# Reshaping a minibinder for a DUF1569 protein

We start with an 89-residue minibinder whose three helices rest against a DUF1569 domain-containing protein from Planctomycetia.

Here is the target: MKVERRKIDFSDGNAVIDDIQHLHHHGYRRAGNWNLTQICQHLEKTMTGGMDGFGFRLPWILRKTVIQWAFDRALKKRSLPAGAPTLKMLRPADVDAAAGDADEDEAVINACIAAVRRAQDFPGPMKDYPLLEDPPVDRWRDFMWIHAAHHLSFLVPRDADDSGANS

And here is our starting design: SSQEEIVALLIRIIRVALEIAKKSGDDPEDVIKMLIAAIVVLREIEHGEPSGPNSEDRDIIIEILRIIITMLRHELDDLDDDDDDDDSQ

The predicted pose of the binder on its target:
């Protein structure tokens, strides 16, 4: 049977971490093409790139107009469209689930959790950000939570009916 | 070429954004700003300015513009929920 995406919205980094840990420890079903390790790798790359720099910047005029307009619409909707392409530099490794290395998967998941904690406390400013002209750190952080909710929504906890209470 | 693809994507984005503004009743100011942005980018590409994007940066621009057009098309589809029966006379 087809697995339906969750509807989730994260208020802070702790909510993101709790969701990742729950999926990791209690198991999940996939509604999409990425497993938890791949999602965590993508989220880590996105957050770390935002904090440390991606090594490129779009032309100034695109950052102030087209990108700003699209970003503001995404924040207002608090959602991202399914099936949007992923930047090549941010794509996770193509992993065969049967060949997974549990220690390496654990390291990737823990690196993502560390990146979320760092992003939660990141003071800014967001200098050299490739997509927006000097975005406020609070708006960038909120977008990171929206982005995490988008990808994690494709994983559905196996015990969703039994675990209806939030911790 | 990558320059030609950037031009084509910007034109498509402007057209979809205009349709969104038309159907949502939004002020066209944002579409005008995007047209200005397209003109500036085209000038940088055509003139090969030293501060203009290199070939690897152009590929990243194309990827980002494709993400944006995908987002806008989903939004336009949401706005088109009621008009399969528009015969456009």
């Amino acid at each position: 049977m087809k697995v339906e995406r969750r509807k989730i919205d994260f208020s802070d980094g702790n909510a993101v971490i709790d969701d990742i840990q729950h999926l990791h420890h209690h198991g999940y079903r996939r509604a999409g093409n990425w497993n938890l390790t791949q999602i965590c790798q993508h989220l880590e790359k996105t957050m770390t790139g935002g904090m440390d720099g991606f090594g490129f910047r779009l032309p100034w005029i695109l950052r102030k107009t087209v990108i700003q307009w699209a970003f503001d619409r995404a924040l207002k909707k608090r959602s991202l469209p399914a099936g949007a392409p992923t930047l090549k530099m941010l794509r996770p490794a193509d992993v065969d689930a049967a060949a997974g290395d549990a220690d390496e998967d654990e390291a990737v998941i823990n690196a993502c959790i560390a990146a979320v904690r760092r992003a939660q406390d990141f003071p800014g400013p967001m200098k050299d950000y490739p997509l927006l002209e000097d975005p406020p750190v609070d708006r960038w952080r909120d977008f990171m939570w929206i982005h995490a909710a988008h990808h994690l929504s494709f994983l559905v906890p196996r015990d969703a009916d039994d675990s209806g209470a939030n911790s | 070429s990558s320059q030609e693809e950037i031009v084509a994507l910007l034109i498509r984005i402007i057209r979809v954004a205009l349709e969104i503004a038309k159907k949502s009743g939004d002020d066209p100011e944002d579409v005008i700003k995007m047209l200005i942005a397209a003109i500036v980018v085209l000038r940088e590409i055509e003139h090969g300015e030293p501060s203009g994007p290199n070939s690897e940066d152009r590929d990243i621009i194309i990827e980002i513009l494709r993400i944006i057009i995908t987002m806008l098309r989903h939004e336009l589809d949401d706005l088109d929920d009621d008009d399969d029966d528009d015969d456009s006379q």

The binder's third helix runs along a largely hydrophobic surface, from target Phe56 and Leu58 to Pro81 and Arg73. Its second helix meets the target helix carrying Val66 and Trp69, and its first also reaches Trp69.

Every structure and outcome here is computed from a predicted interface, not measured. Mutations are always in the binder, and the partners they touch belong to the target.

## M34F and E75P

Met34 lies against Val66 and Trp69, while Glu75 forms a salt bridge with Arg73. The predicted binding outlook is strongly negative, so we keep the starting design. No reliable pose emerges. Proline probably disrupts the third helix, though the bulkier phenylalanine may contribute.

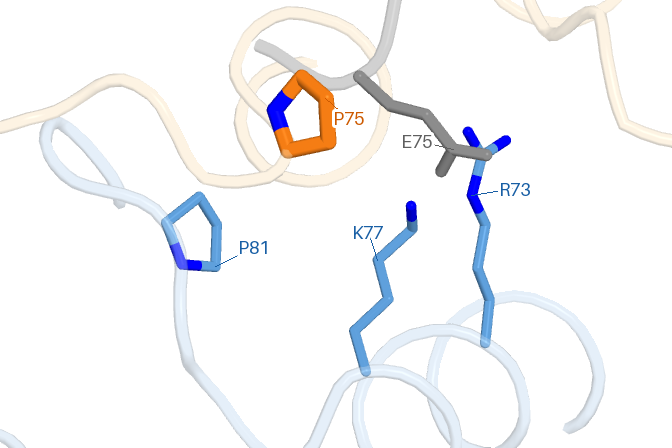
E75P, with the old side chain gray, the new one orange, and target Arg73, Lys77 and Pro81 blue. Throughout, dashed lines are the polar contacts of just the one model drawn; the text counts only contacts that most of the models share.

## I68L, L72Y and H74D

Ile68 touches target Ile67 and Ala70, Leu72 touches Trp69, and His74 touches Pro81. This candidate raises predicted affinity, and we carry all three mutations forward.

Tyr72 keeps Trp69, adds packing against Val66 and hydrogen-bonds to that valine's backbone. Asp74 pairs with Lys77, while Leu68 lets go of Ala70. The new polar interactions plausibly explain the gain.

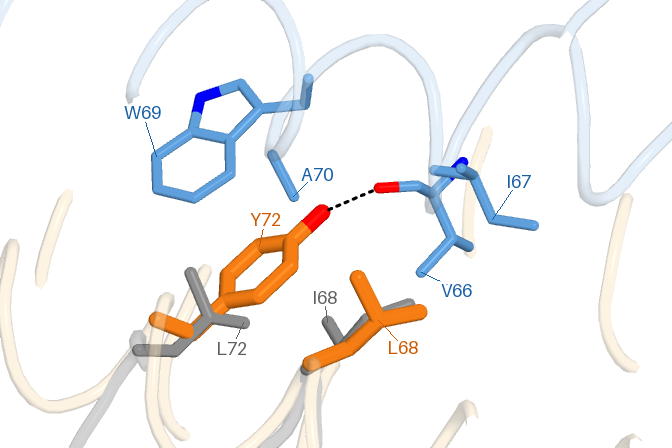
I68L and L72Y beside target Val66, Ile67, Trp69 and Ala70.

## A37Y, I61L and Q89L

Ala37 meets target Ile61, the binder's own Ile61 meets Pro59, and Gln89 has no lasting partner. In the prediction, this variant seems to bind far less strongly than the best design so far. Its placement is uncertain, but tyrosine may be too large for alanine's space.

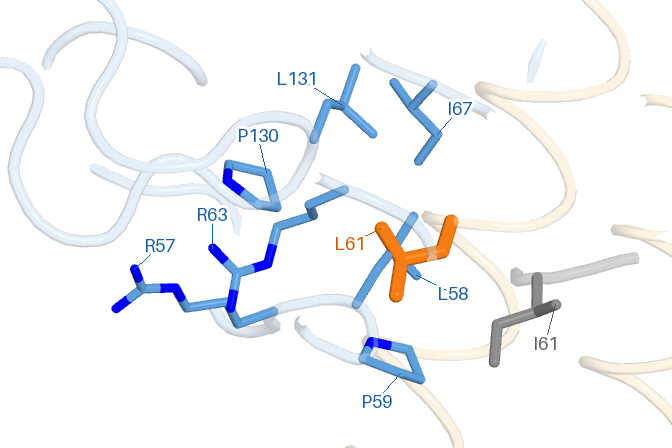
I61L, laid onto the earlier design's pose, near target Leu58 and Pro59.

## E44F, Y72L and D87K

Glu44 grazes Pro59, Tyr72 holds Val66 and Trp69, and Asp87 makes no regular contact. Predicted affinity is lower than for the best design so far. Leu72 retains only Trp69, and neither Phe44 nor Lys87 engages the target, so losing tyrosine's grip on Val66 is the likeliest cause.

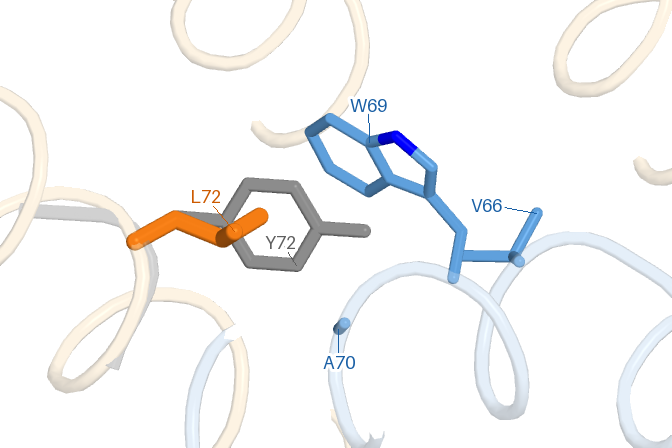
Y72L beside target Val66, Trp69 and Ala70.

## V41L, I64V and E75A

Val41 touches Pro59 and Leu62. Ile64 sits among target Leu58, Ile67, Leu87 and Leu131, and Glu75 meets Trp69 and pairs with Arg73. These mutations leave us a stronger predicted binder, and we keep them.

Leu41 holds the same partners, Val64 retains Leu58 and Ile67, and Ala75 still touches both its neighbours. Binder Asp74 now pairs with Arg73, which may make the glutamate dispensable.

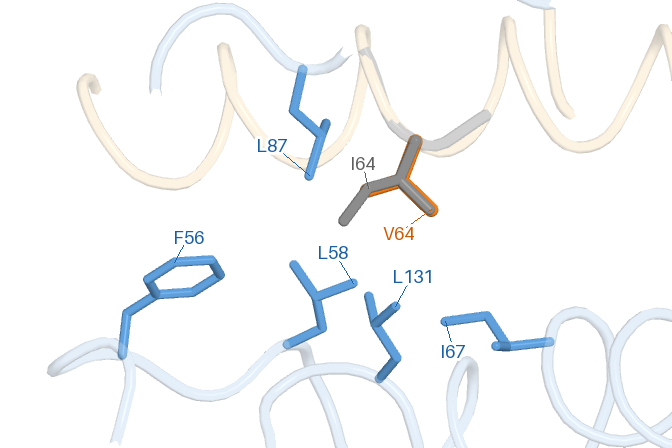
I64V among target Leu58, Ile67, Leu87 and Leu131.

## M71I, Y72H and D84A

Met71 lies against Ala70 and Pro81, Tyr72 holds Val66 and Trp69, and Asp84 has no consistent partner. The computed outlook for binding is negative. Ile71 keeps methionine's partners, but His72 loses Val66, perhaps because it is too short to reach the backbone.

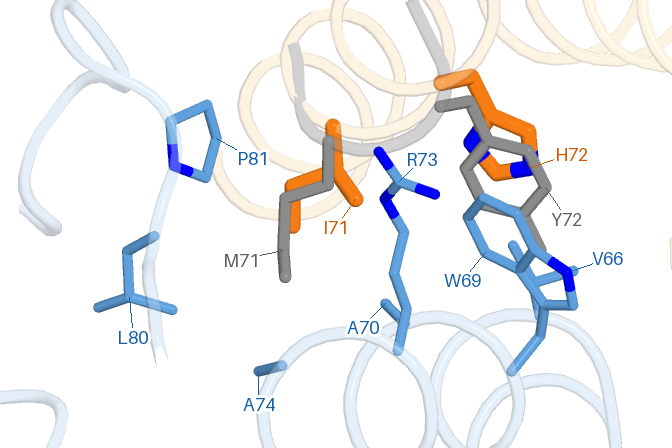
M71I and Y72H near target Val66, Trp69, Ala70 and Pro81.

## D57Y and T70V

Asp57 makes no lasting contact, and Thr70 rests on Pro81 and Ala84. Against the best design so far, the pair raises modelled affinity, so both stay.

Tyr57 lies along Arg57, Leu58 and Pro59, hydrogen-bonding to the Arg57 backbone. Val70 keeps threonine's partners, with a methyl replacing the hydroxyl, which may suit that nonpolar patch. Either could be responsible.

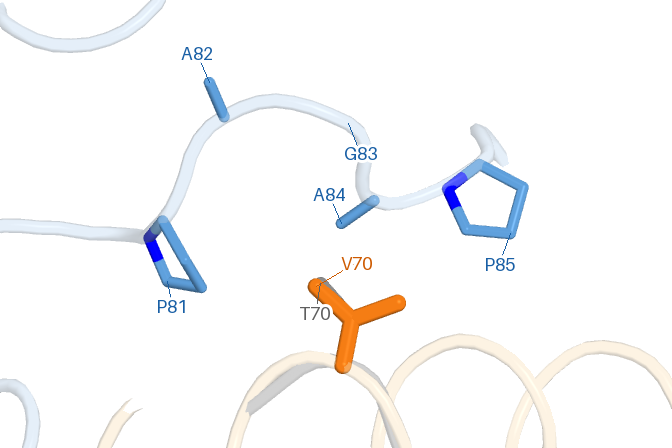
T70V against the target loop from Pro81 to Pro85.

## R66Q, M71V and D74Q

Arg66 brushes Pro85, Met71 touches Ala70 and Pro81, and Asp74 pairs with Arg73 and Lys77. This variant appears, by prediction, to bind less strongly. Gln66 changes little and Val71 adds Trp69, but neutral Gln74 gives up the salt bridges, a likely cost beside these positive charges.

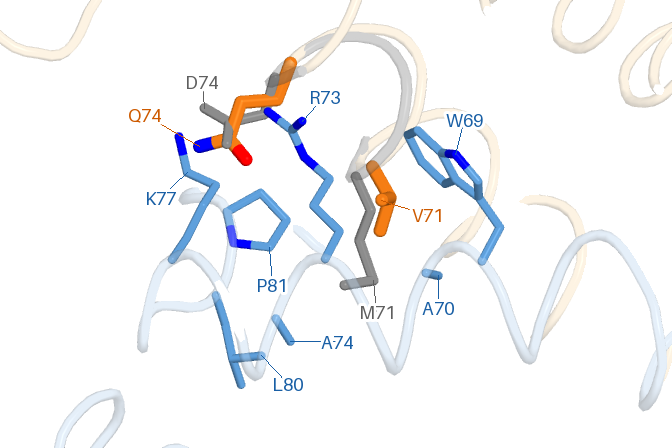
M71V and D74Q near target Trp69, Arg73, Lys77 and Pro81.

## I13M, I67L and V70S

Ile13 touches Val66, binder Ile67 touches Pro85 and Leu87, and Val70 covers Pro81 and Ala84. Computed affinity comes out far lower. Met13 and Ser70 only skim the target, and Leu67 trades Leu87 for Ala84. Thinner hydrophobic packing probably accounts for the fall.

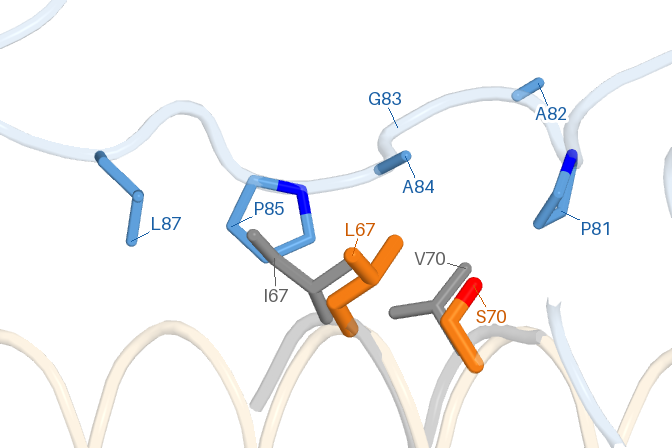
V70S and I67L beside target Pro81, Ala84, Pro85 and Leu87.

## I20V and L41I

Ile20 reaches Trp69, and Leu41 touches Pro59 and Leu62. The pair leaves us a weaker predicted binder. Shorter Val20 loses Trp69, while Ile41 exchanges Pro59 for target Ile61, suggesting that reach and branching matter even among similar side chains.

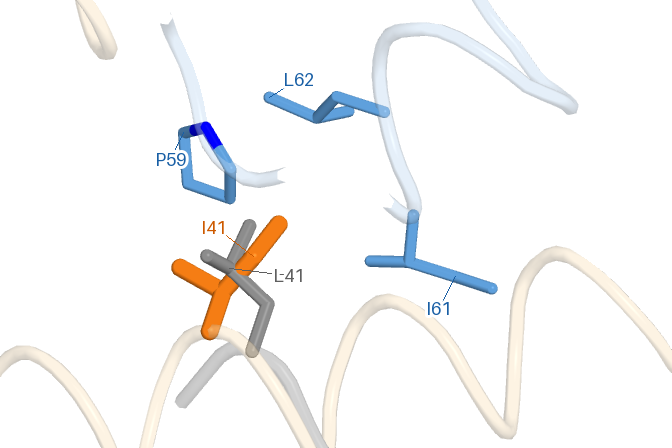
L41I beside target Pro59, Ile61 and Leu62.

## S24D, V64I and Y72F

Ser24 has no regular partner, Val64 touches target Leu58, Ile67 and Leu131, and Tyr72 holds Val66 and Trp69. The predicted binding outlook is unfavourable. Ile64 swaps Leu131 for Leu87. Phe72 preserves the packing but cannot make the hydrogen bond, which hints that tyrosine's hydroxyl matters.

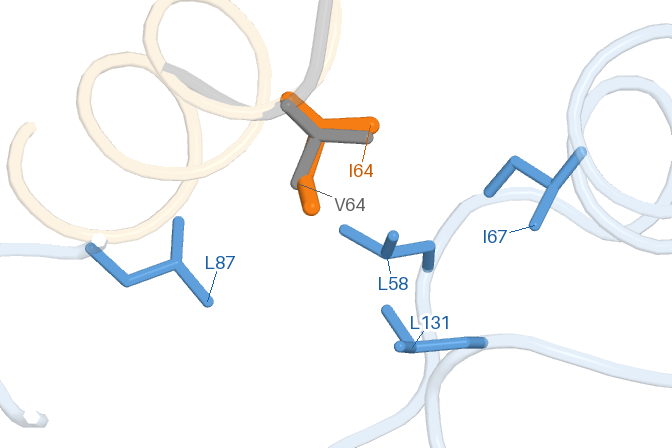
V64I among target Leu58, Ile67, Leu87 and Leu131.

## E63Y, V64M and A75Y

Glu63 touches Leu87 and hydrogen-bonds to the Lys88 backbone, Val64 sits by Leu58, and Ala75 meets Trp69 and Arg73. Together the mutations sharply lower predicted affinity. We have no dependable structure to inspect, though three larger side chains could crowd the third helix off the target.

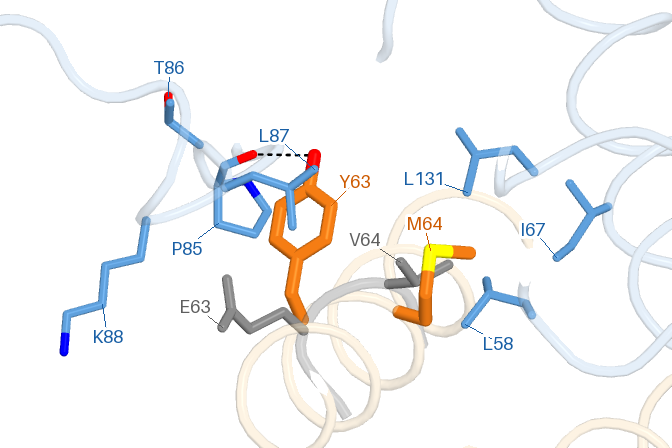
E63Y and V64M near target Leu58, Leu87, Lys88 and Leu131.

## Y57A, I67L and A75G

Tyr57 lies along Arg57 to Pro59, binder Ile67 meets Pro85 and Leu87, and Ala75 meets Trp69 and Arg73. As modelled, this variant seems to bind far more weakly. The pose is unresolved, so lost packing and a helix loosened by glycine are only guesses.

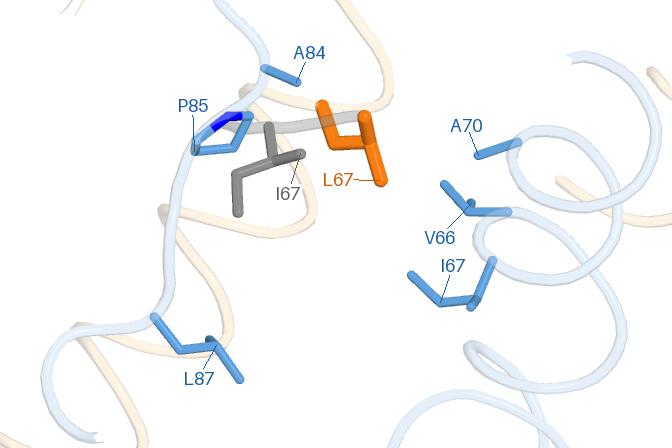
I67L near target Ala84, Pro85 and Leu87.

## I60F, Y72F and A75D

Ile60 touches Phe56, Tyr72 holds Val66 and Trp69, and Ala75 rests on Trp69 and Arg73. Expected affinity is far below that of the best design so far.

Yet Phe60 gains Leu58, Leu87 and Met89, and Asp75 pairs with Arg73 and Lys77. The losses may outweigh this: Phe72 lacks the hydrogen bond, position 75 leaves Trp69, and binder Asp78 loses its salt bridge to Arg73.

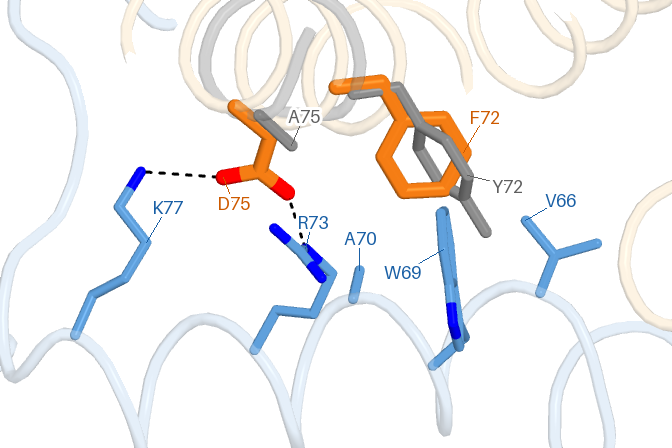
Y72F and A75D beside target Val66, Trp69, Arg73 and Lys77.

## I13L and I60W

Ile13 rests on Val66, and Ile60 on Phe56. These mutations leave the binder weaker in the prediction. Leu13 only grazes Val66, Trp60 finds no new partner, and binder Tyr57 and Tyr72 lose their hydrogen bonds. The bulky tryptophan may be nudging the helix out of place.

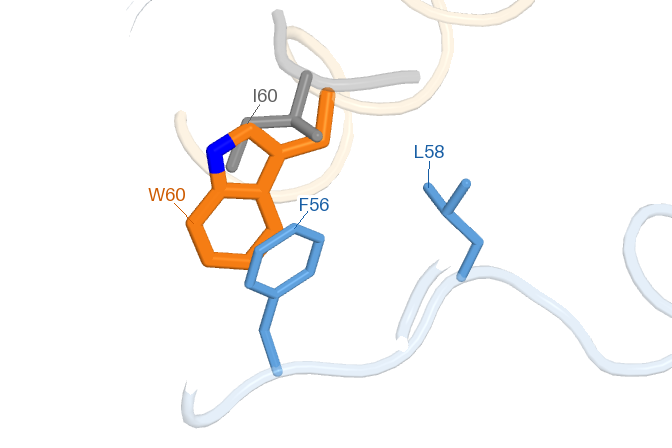
I60W beside target Phe56 and Leu58.

## A17F and Y57E

Ala17 currently has no lasting contact, while Tyr57 lies along Arg57 to Pro59 and bonds to the backbone there. The predicted binding outlook is positive, and we keep both mutations. Phe17 reaches Trp69, whereas Glu57 holds nothing consistently. The new aromatic packing plausibly outweighs what tyrosine supplied.

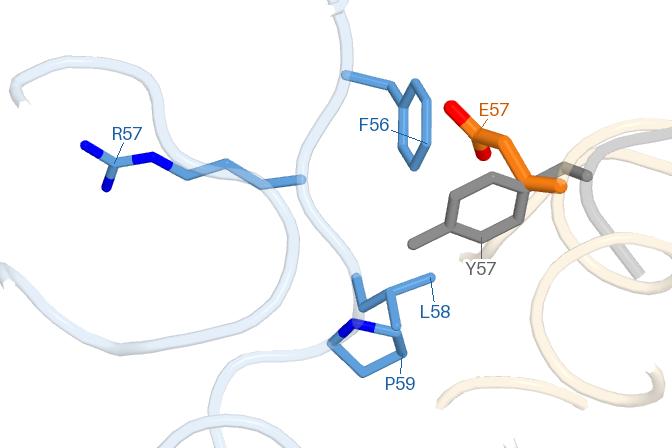
Y57E near target Arg57, Leu58 and Pro59.

## A17F, V41L, D57E, I64V, I68L, T70V, L72Y, H74D and E75A together

That candidate is our best overall, predicted to bind far better than the start, with a confidently modelled interface.

Here is its sequence: SSQEEIVALLIRIIRVFLEIAKKSGDDPEDVIKMLIAAIVLLREIEHGEPSGPNSEERDIIIEVLRILIVMYRDALDDLDDDDDDDDSQ

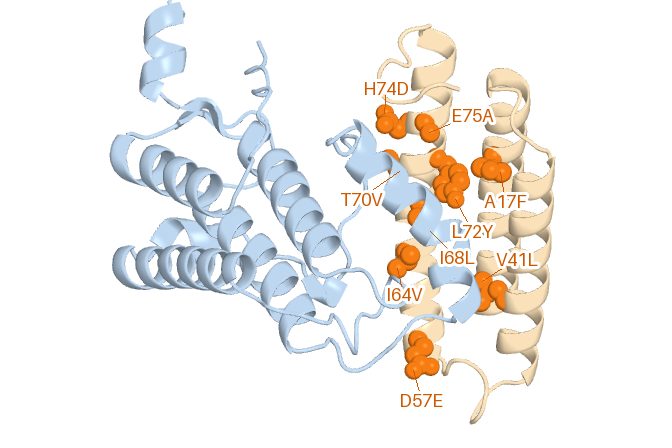
The final complex, with the target pale blue, the binder pale orange, and side chains that differ from the start as orange spheres.

So what does this target want? Our mutations come in groups, so lessons about single positions are inferences.

Around target Val66 and Trp69, the predictions favour binder Tyr72, which offers both a ring and a hydrogen bond, supported by hydrophobic Phe17, Ile20 and Met34. Along the target stretch from Phe56 to Ile67, they favour aliphatic side chains: binder Leu41, Ile60, Ile61, Val64 and Leu68.

Against target Pro81 to Lys88, they favour nonpolar binder Ile67, Val70 and Met71, with Glu63 bonding to the backbone. Facing target Arg73 and Lys77, they favour aspartates at binder positions 74 and 78, with a small alanine at 75.

They disfavour candidates that replace Tyr72, put proline or glycine at 75, place serine at 70, or add bulk at 37, 60, 63 or 64. Extra contacts alone do not guarantee better predicted binding.